Mutating a minibinder against a WD40 repeat protein

The target is a WD40 repeat domain-containing protein from Micromonospora, possibly a single domain of it: DGTTLLVTAGGDRVVRLWDPDSLQPAGELHGHTSRIYAVGTWSRPGGTTMLVSAGYDRIVRLWDPDSLQPAGELHGHTSAINAVGTWSRPDGTTLLVTAGDDRVVRLWDPDSLQPAGELHGHTSRINAVGTWSRPDGTTLLVTAGDDACVLTWKTTCNER

The starting binder has 63 residues: QYEERRILLWTRDGKQYNIKLFLEGEVWDVFIKREDGSLFKAMRLSKDFSMQEKIAEVKKAIQ

Backbone model:
Amino acid sequence: DGTTLLVTAGGDRVVRLWDPDSLQPAGELHGHTSRIYAVGTWSRPGGTTMLVSAGYDRIVRLWDPDSLQPAGELHGHTSAINAVGTWSRPDGTTLLVTAGDDRVVRLWDPDSLQPAGELHGHTSRINAVGTWSRPDGTTLLVTAGDDACVLTWKTTCNER
Amino acid sequence: QYEERRILLWTRDGKQYNIKLFLEGEVWDVFIKREDGSLFKAMRLSKDFSMQEKIAEVKKAIQ
């Protein structure tokens, strides 16, 4: 009803778009060479939003949702990428967050598309990324994996 | 057989839902998550549901 973007992904290595009203295929985004484990969106300065996909081929792929064209690749992960998310800072910057089998949480800058940081502490694959907005106005990044550790912006695994 | 699927829904009012689907045995376990990663709803669907049917049930659950 109110859906403007409908995207699926999985083992066929293709990000698929669907007409949100008819549910008919509306496009395919090709480039991944193996299974896709994560999809999301990433808002950039100036109000544009990119589609994000990642998976077994270790590459974060960015796509323009209006033109359906490739918009970039983010390299650095050394194994499968299982989760993508975003983390908004008080200055209005929204970092892309990626995590997976290499046990490293990677942060990416929305302006430069360059690495903005790495969070270490997980001893096993990372499966999920999210955020927690605390009553004091801070927003913590939350990551979880097979080691059951939770990482926060300011601390290592031993505090969560 | 084991399979995984992902669905991304971006509504007109700007809300995003990220859905993870896992097939083990006879059912898809479906987890509908809000943009912040929090769980909105979980449900099960028959292994025989098409992608269009999975999408329709997810849209219904979000409404």

The site consists mostly of target strands and nearby loops. The binder's first strand pairs with the target backbone from G2 to A9, its second reaches target V39 and T41, and its helix covers target L6, T8, W18 and L23. Every structure and effect on binding here comes from computation, not experiment. Each variant mutates the best binder so far, the incumbent, which stays unless a replacement is stated.

The first mutation is Q52->M, in the helix, where the glutamine rests against target W18. The substitution is predicted to reduce affinity. Methionine keeps W18 and adds target L23, so the contacts do not explain the loss.

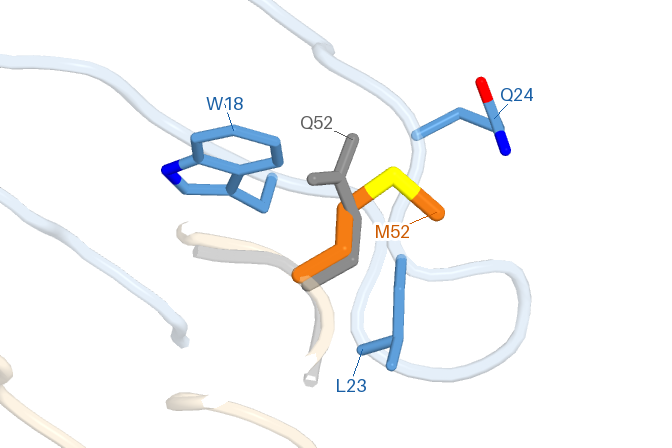
Q52->M beside target W18, L23 and Q24, with the old side chain gray, the new one orange and target residues blue. Only one of the repeated predictions is pictured each time, with dashes for its possible hydrogen bonds; a bond that most other predictions lack is treated as absent in the text.

D36->L changes a loop residue whose backbone hydrogen-bonds to that of target T131. With it in place, the modelled binder binds about as well. Leucine only grazes T131, and the pose shifts: binder I7 takes over from R6 in pairing with target A9.

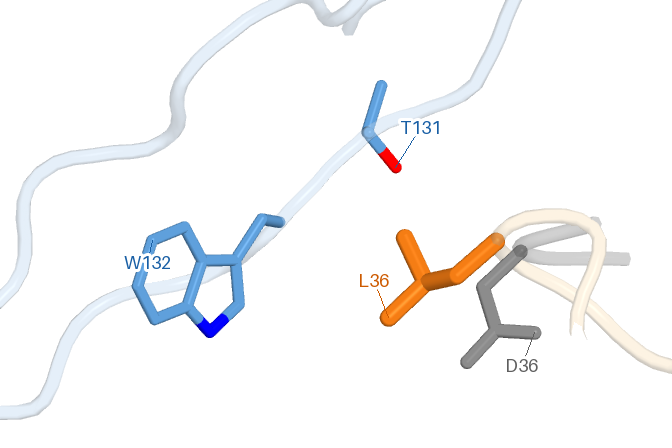
D36->L near target T131 and W132, with the old binder laid onto the new pose.

N18->K alters a second-strand residue that hydrogen-bonds to the backbone of target V39. This form is expected to grip about as tightly. Lysine reaches the backbone of target V84 instead, probably trading one bond for an equivalent.

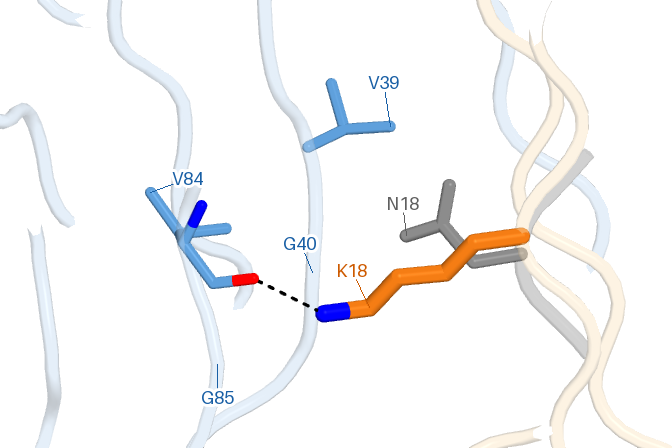
N18->K with target V39, G40, V84 and G85.

L8->V and L9->R come together in the first strand. Binder L8 pairs with target V7 and packs against V7 and G40, while L9 lies on target T3 and L6. The substitutions greatly reduce predicted affinity, and no reliable pose emerges. A smaller side chain beside a new charge may suit this nonpolar stretch poorly, though neither is tested alone.

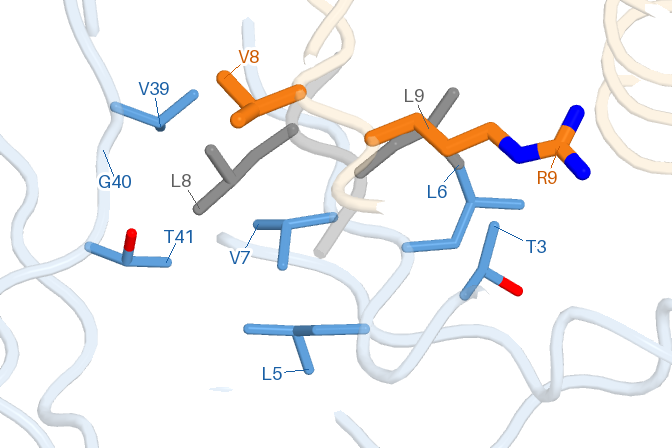
L8->V and L9->R among target T3, L6, V7 and G40.

Q63->K changes the binder's last residue, which just brushes target D1. Computed binding is about the same. Lysine settles against D1, but opposite charges at flexible chain ends probably gain little.

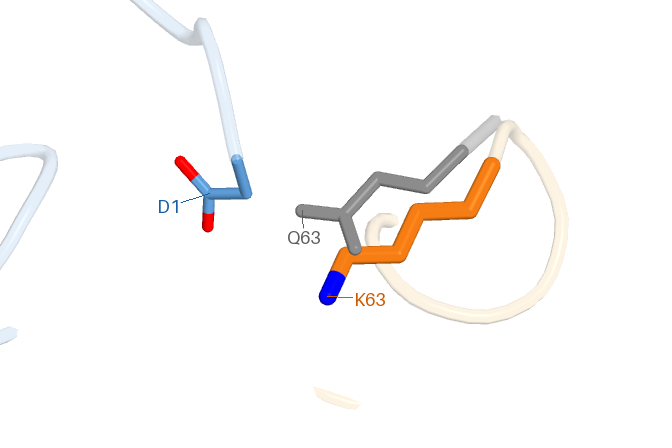
Q63->K next to target D1.

L8->Q replaces the leucine on target V7 and G40, and N18->L the asparagine bonded to target V39. This form is predicted to grip far less tightly, and its placement is uncertain. Glutamine brings polarity to a nonpolar contact and leucine cannot make the side-chain hydrogen bond, so either could be responsible.

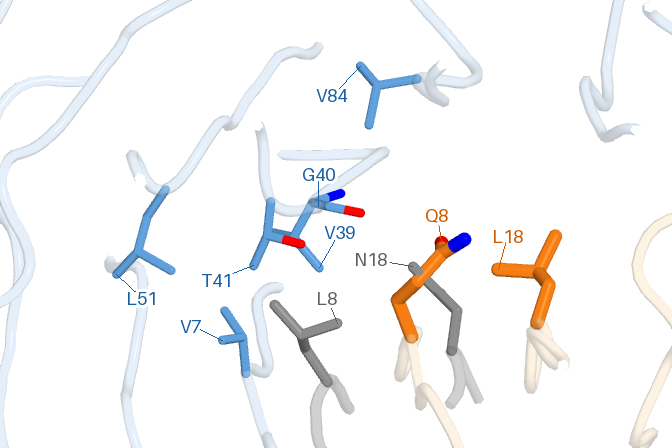
L8->Q and N18->L with target V7, V39, G40 and V84.

L8->F changes that same leucine, alongside Q52->R at the helix contact with target W18. The pair is neutral for predicted affinity. The pose shifts, with binder I7 pairing with target A9 and phenylalanine lying on target T8. Arginine touches target L23 and bonds to the backbone of S22. A large hydrophobic residue seems tolerable at position 8, at least in this combination.

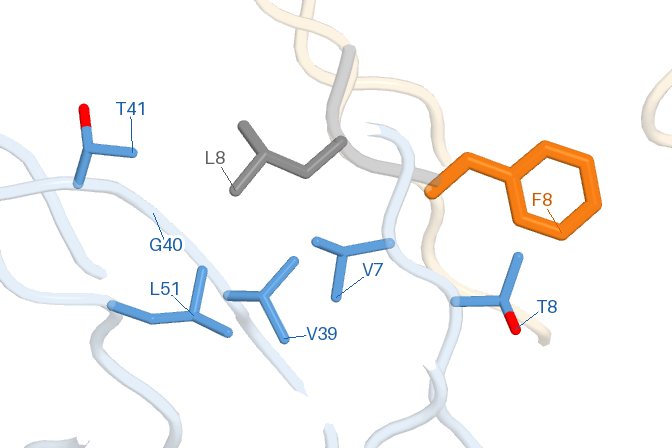
L8->F with target V7, T8, V39 and G40.

Q16->I replaces a second-strand glutamine that packs against target T41 and hydrogen-bonds to it. The modelled binder binds worse. Isoleucine hardly reaches T41, and binder N18 loses its bond to target V39, suggesting that the glutamine's amide helps hold this strand down.

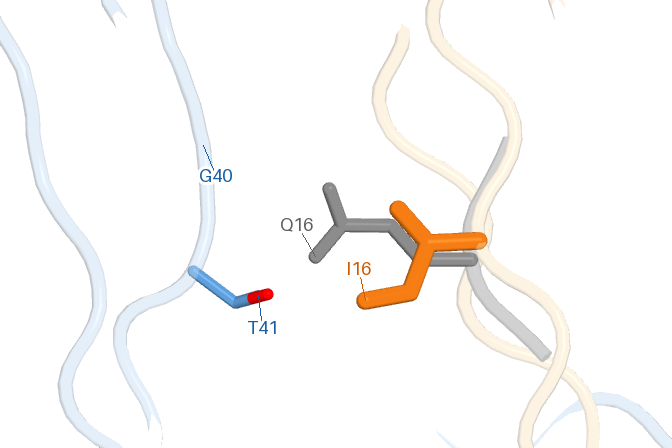
Q16->I beside target G40 and T41.

R5->S changes a first-strand residue grazing target A9 and G11, and K59->Y a helix residue bonded to the backbone of target P20. This form is expected to hold on about as tightly. Serine skims target G10, G11 and R35, tyrosine finds no lasting partner, and the pose shifts to pair binder I7 with target A9. Neither old side chain appears essential here.

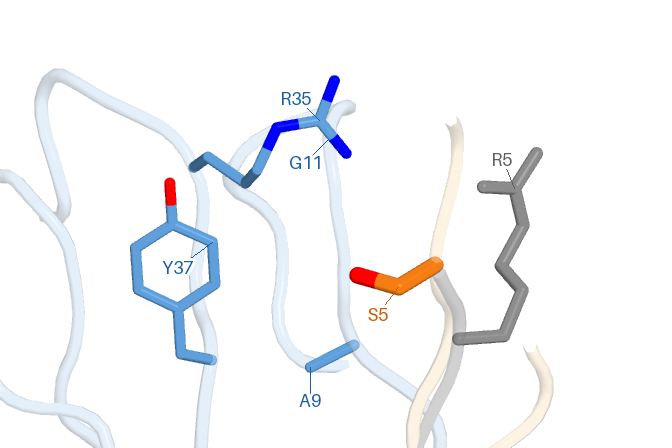
R5->S near target A9, G11, R35 and Y37.

T11->I in the first strand comes with A56->V in the helix. The threonine lightly touches target G2, T3 and T4, and the alanine target L23. The substitutions greatly enhance predicted affinity, and this variant becomes the incumbent. Binder I11 pairs with the backbone of target L5 and packs on its side chain, while V56 still only brushes L23. The strand slips by one residue, so binder I7 pairs with target A9, and binder R5 and I7 lie on target Y37.

Earlier variants move I7 this way without benefit, so that shift alone seems insufficient. Isoleucine favors strands and offers L5 a nonpolar partner, making it the likelier contributor, but the two mutations are never separated.

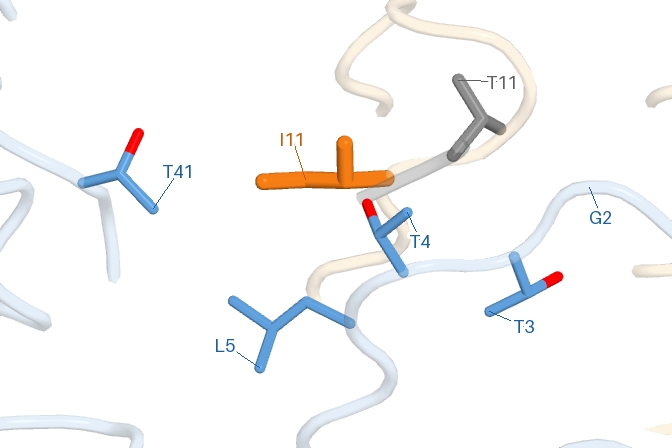
T11->I among target G2, T3, T4 and L5.

I7->L and L8->K are tried on this incumbent, where binder I7 pairs with target A9 and packs on Y37, A38 and V39, and binder L8 touches target L6. The binder is predicted to bind far worse, with no trustworthy pose. A charge against L6, the loss of a strand-favoring isoleucine, or both may disrupt the pairing.

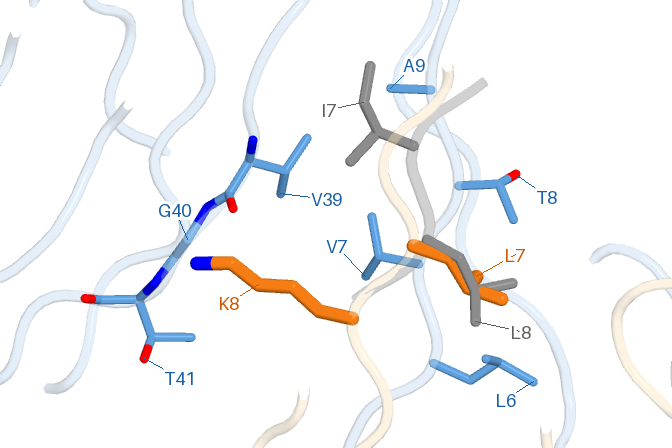
I7->L and L8->K with target L6, V7, A9 and V39, the variant laid onto the incumbent's pose.

L8->I alone changes the leucine on target L6. This form is computed to grip far more tightly and becomes the incumbent, keeping T11->I and A56->V. Isoleucine packs against target T8, as binder I55 now does too. Its branched shape probably suits the strand and the fit beside the helix. Valine is also branched, but it appears only with L9->R and before the strand slips, so it offers no clean comparison.

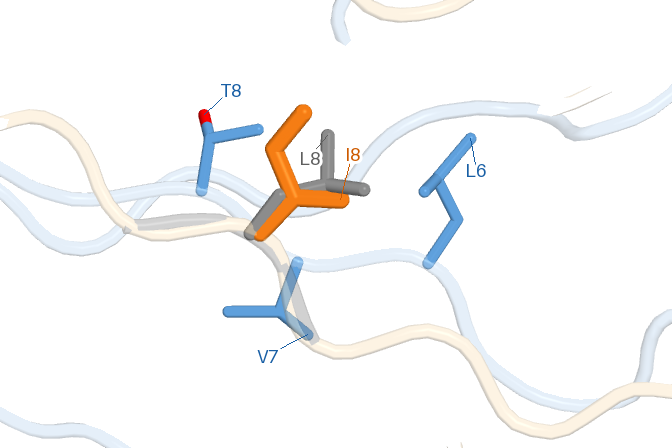
L8->I beside target L6, V7 and T8.

R5->Y replaces an arginine that lies on target Y37, close to the like charge of target R125. The substitution reduces predicted affinity. Tyrosine touches target G10, R35, I36 and Y37 and bonds to the I36 backbone. However, binder Q16, K20 and D36 lose their hydrogen bonds to target T41, N82 and T131, respectively, which may outweigh the local gain.

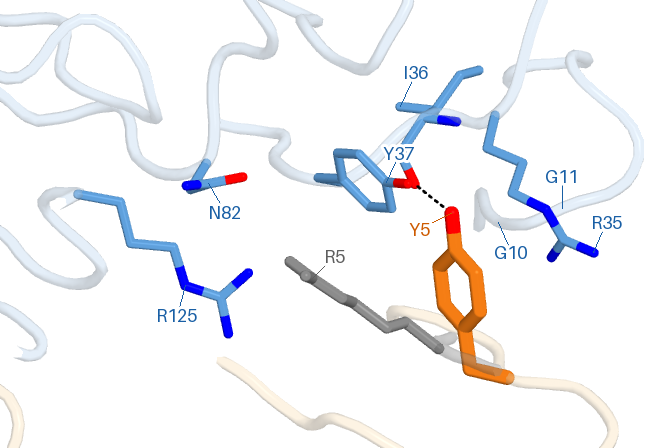
R5->Y with target G10, R35, I36, Y37 and R125.

R5->Y, at the Y37 contact, is next combined with R12->Q, which replaces a first-strand arginine resting on target T3. The modelled binder binds worse. Tyrosine packs on target G10 and Y37 and pairs with G11, while glutamine only skims target T3, T4 and P20. The same three distant bonds disappear, pointing to the tyrosine.

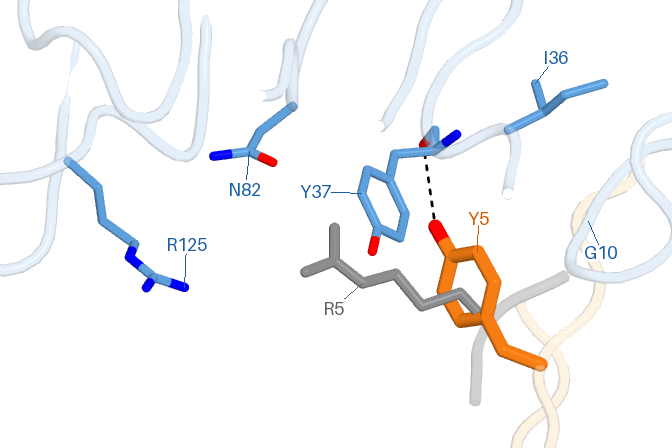
R5->Y with target G10, I36, Y37 and R125.

R6->V changes a first-strand residue that now only grazes target A9 and G11. The expected grip is about the same. Valine merely brushes A9, consistent with a position that has little role since the strand slipped.

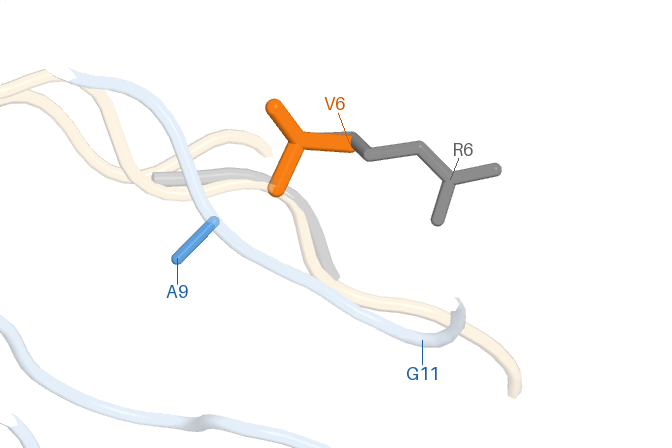
R6->V near target A9 and G11.

K41->D reverses a charge in the binder's fourth strand, where the lysine has no stable target contact. The substitution is neutral for predicted affinity. Aspartate has none either, so the site is probably too distant for the charge to matter.

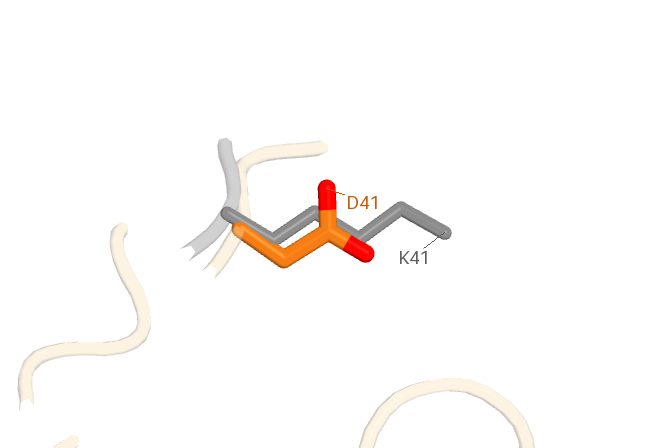
K41->D, with no target residue close enough to draw.

R5->Y and R6->V together replace the arginines on target Y37 and near target A9. With both in place, computed binding is about the same. Tyrosine packs on target G10, G11 and Y37 and bonds to the backbones of G11 and I36. Binder K20 again loses its bond, and I7 and M51 each lose a contact, but Q16 and D36 keep their bonds. The tyrosine's cost thus seems to depend on its neighbor, and it brings no predicted gain in any combination tried.

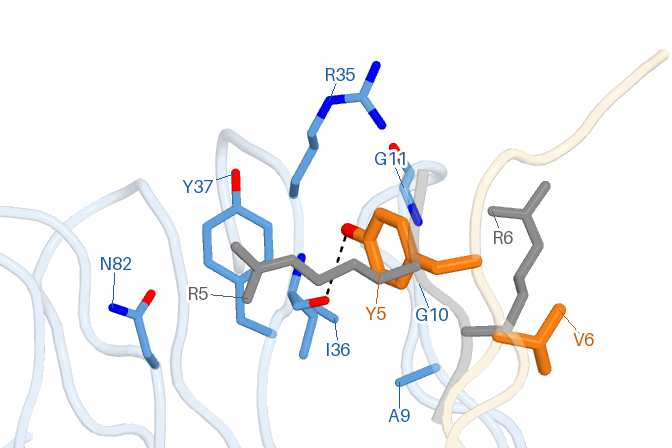
R5->Y and R6->V among target A9, G10, G11, I36 and Y37.

W10->L replaces a first-strand tryptophan that hydrogen-bonds to target T3 and packs on T3 and L6, and E35->Y a loop residue grazing target T86. This form is predicted to grip less tightly. Leucine keeps both packing partners but loses the bond, while tyrosine bonds to T86 and binder K59 to the backbone of target P20. Losing the large ring may be the cause, though neither mutation is isolated.

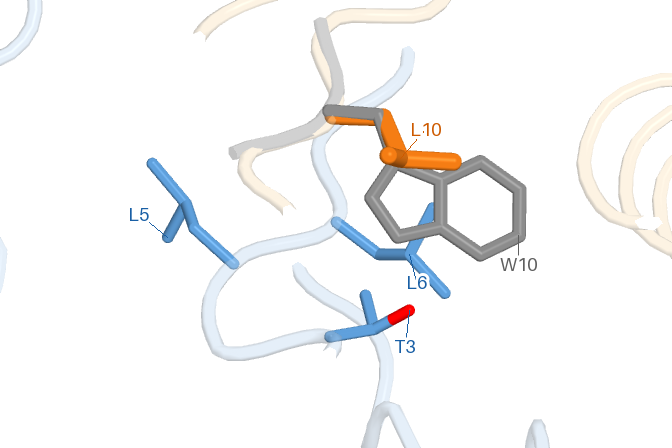
W10->L with target T3, L5 and L6.

R12->Q alone changes the arginine on target T3. The substitution leaves predicted affinity about the same. Glutamine barely reaches target T3 and T4, but binder W10 gains contact with target L23 and binder I11 with T3, perhaps compensating. This supports attributing the earlier double variant's loss to R5->Y.

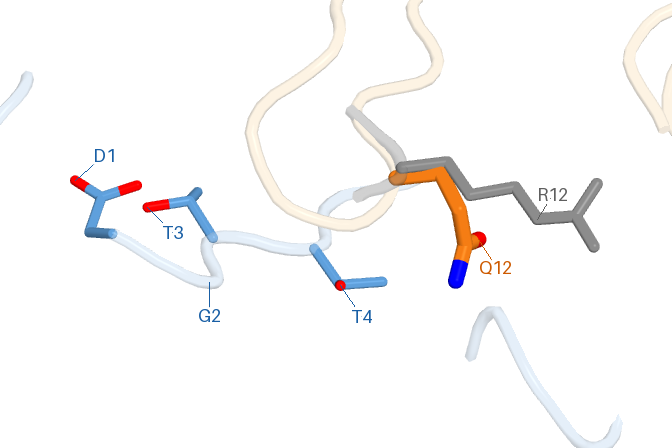
R12->Q beside target D1, G2, T3 and T4.

The best design carries L8->I, T11->I and A56->V, and is predicted to bind far better than the start, with a confidently modelled interface: QYEERRIILWIRDGKQYNIKLFLEGEVWDVFIKREDGSLFKAMRLSKDFSMQEKIVEVKKAIQ

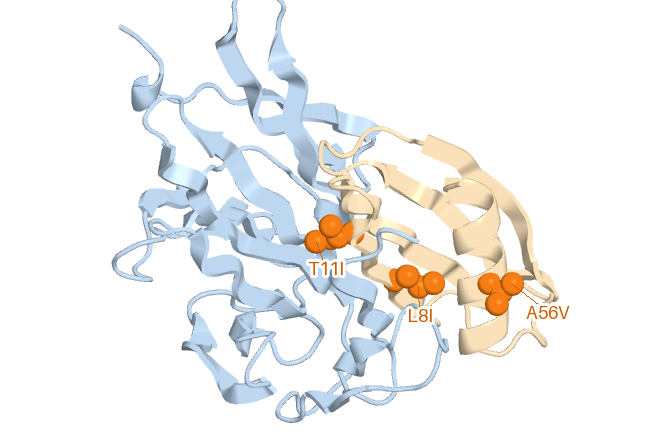
The final complex, with the target pale blue, the binder pale orange and side chains that differ from the start as orange spheres.

For this target, the predictions favor a hydrophobic strand paired along its backbone: binder I7 with target A9, L9 with V7, and I11 with T4 and L5, followed by loop residue D13 with G2. Isoleucine at 8, against target T8, is the clearest single gain, and isoleucine at 11 gains together with valine at 56. Tryptophan at 10, over target T3 and L6, looks worth keeping. In the helix, nonpolar M51 and I55 cover target T8 and W18, glutamine is preferred to methionine at 52, and K59 forms a salt bridge with target D1.

At the margins, the predictions favor a hydrogen-bonding glutamine at 16 for target T41. Binder K20 and D36 add bonds to the backbones of target N82 and T131. Binder positions 6, 12 and 41 tolerate the changes tried, as do 18, 36 and 63 in the starting design. The predictions argue against polar or charged side chains at 8 and 9, though these appear only in double mutants, and against tyrosine at 5, whose extra contacts come with losses elsewhere.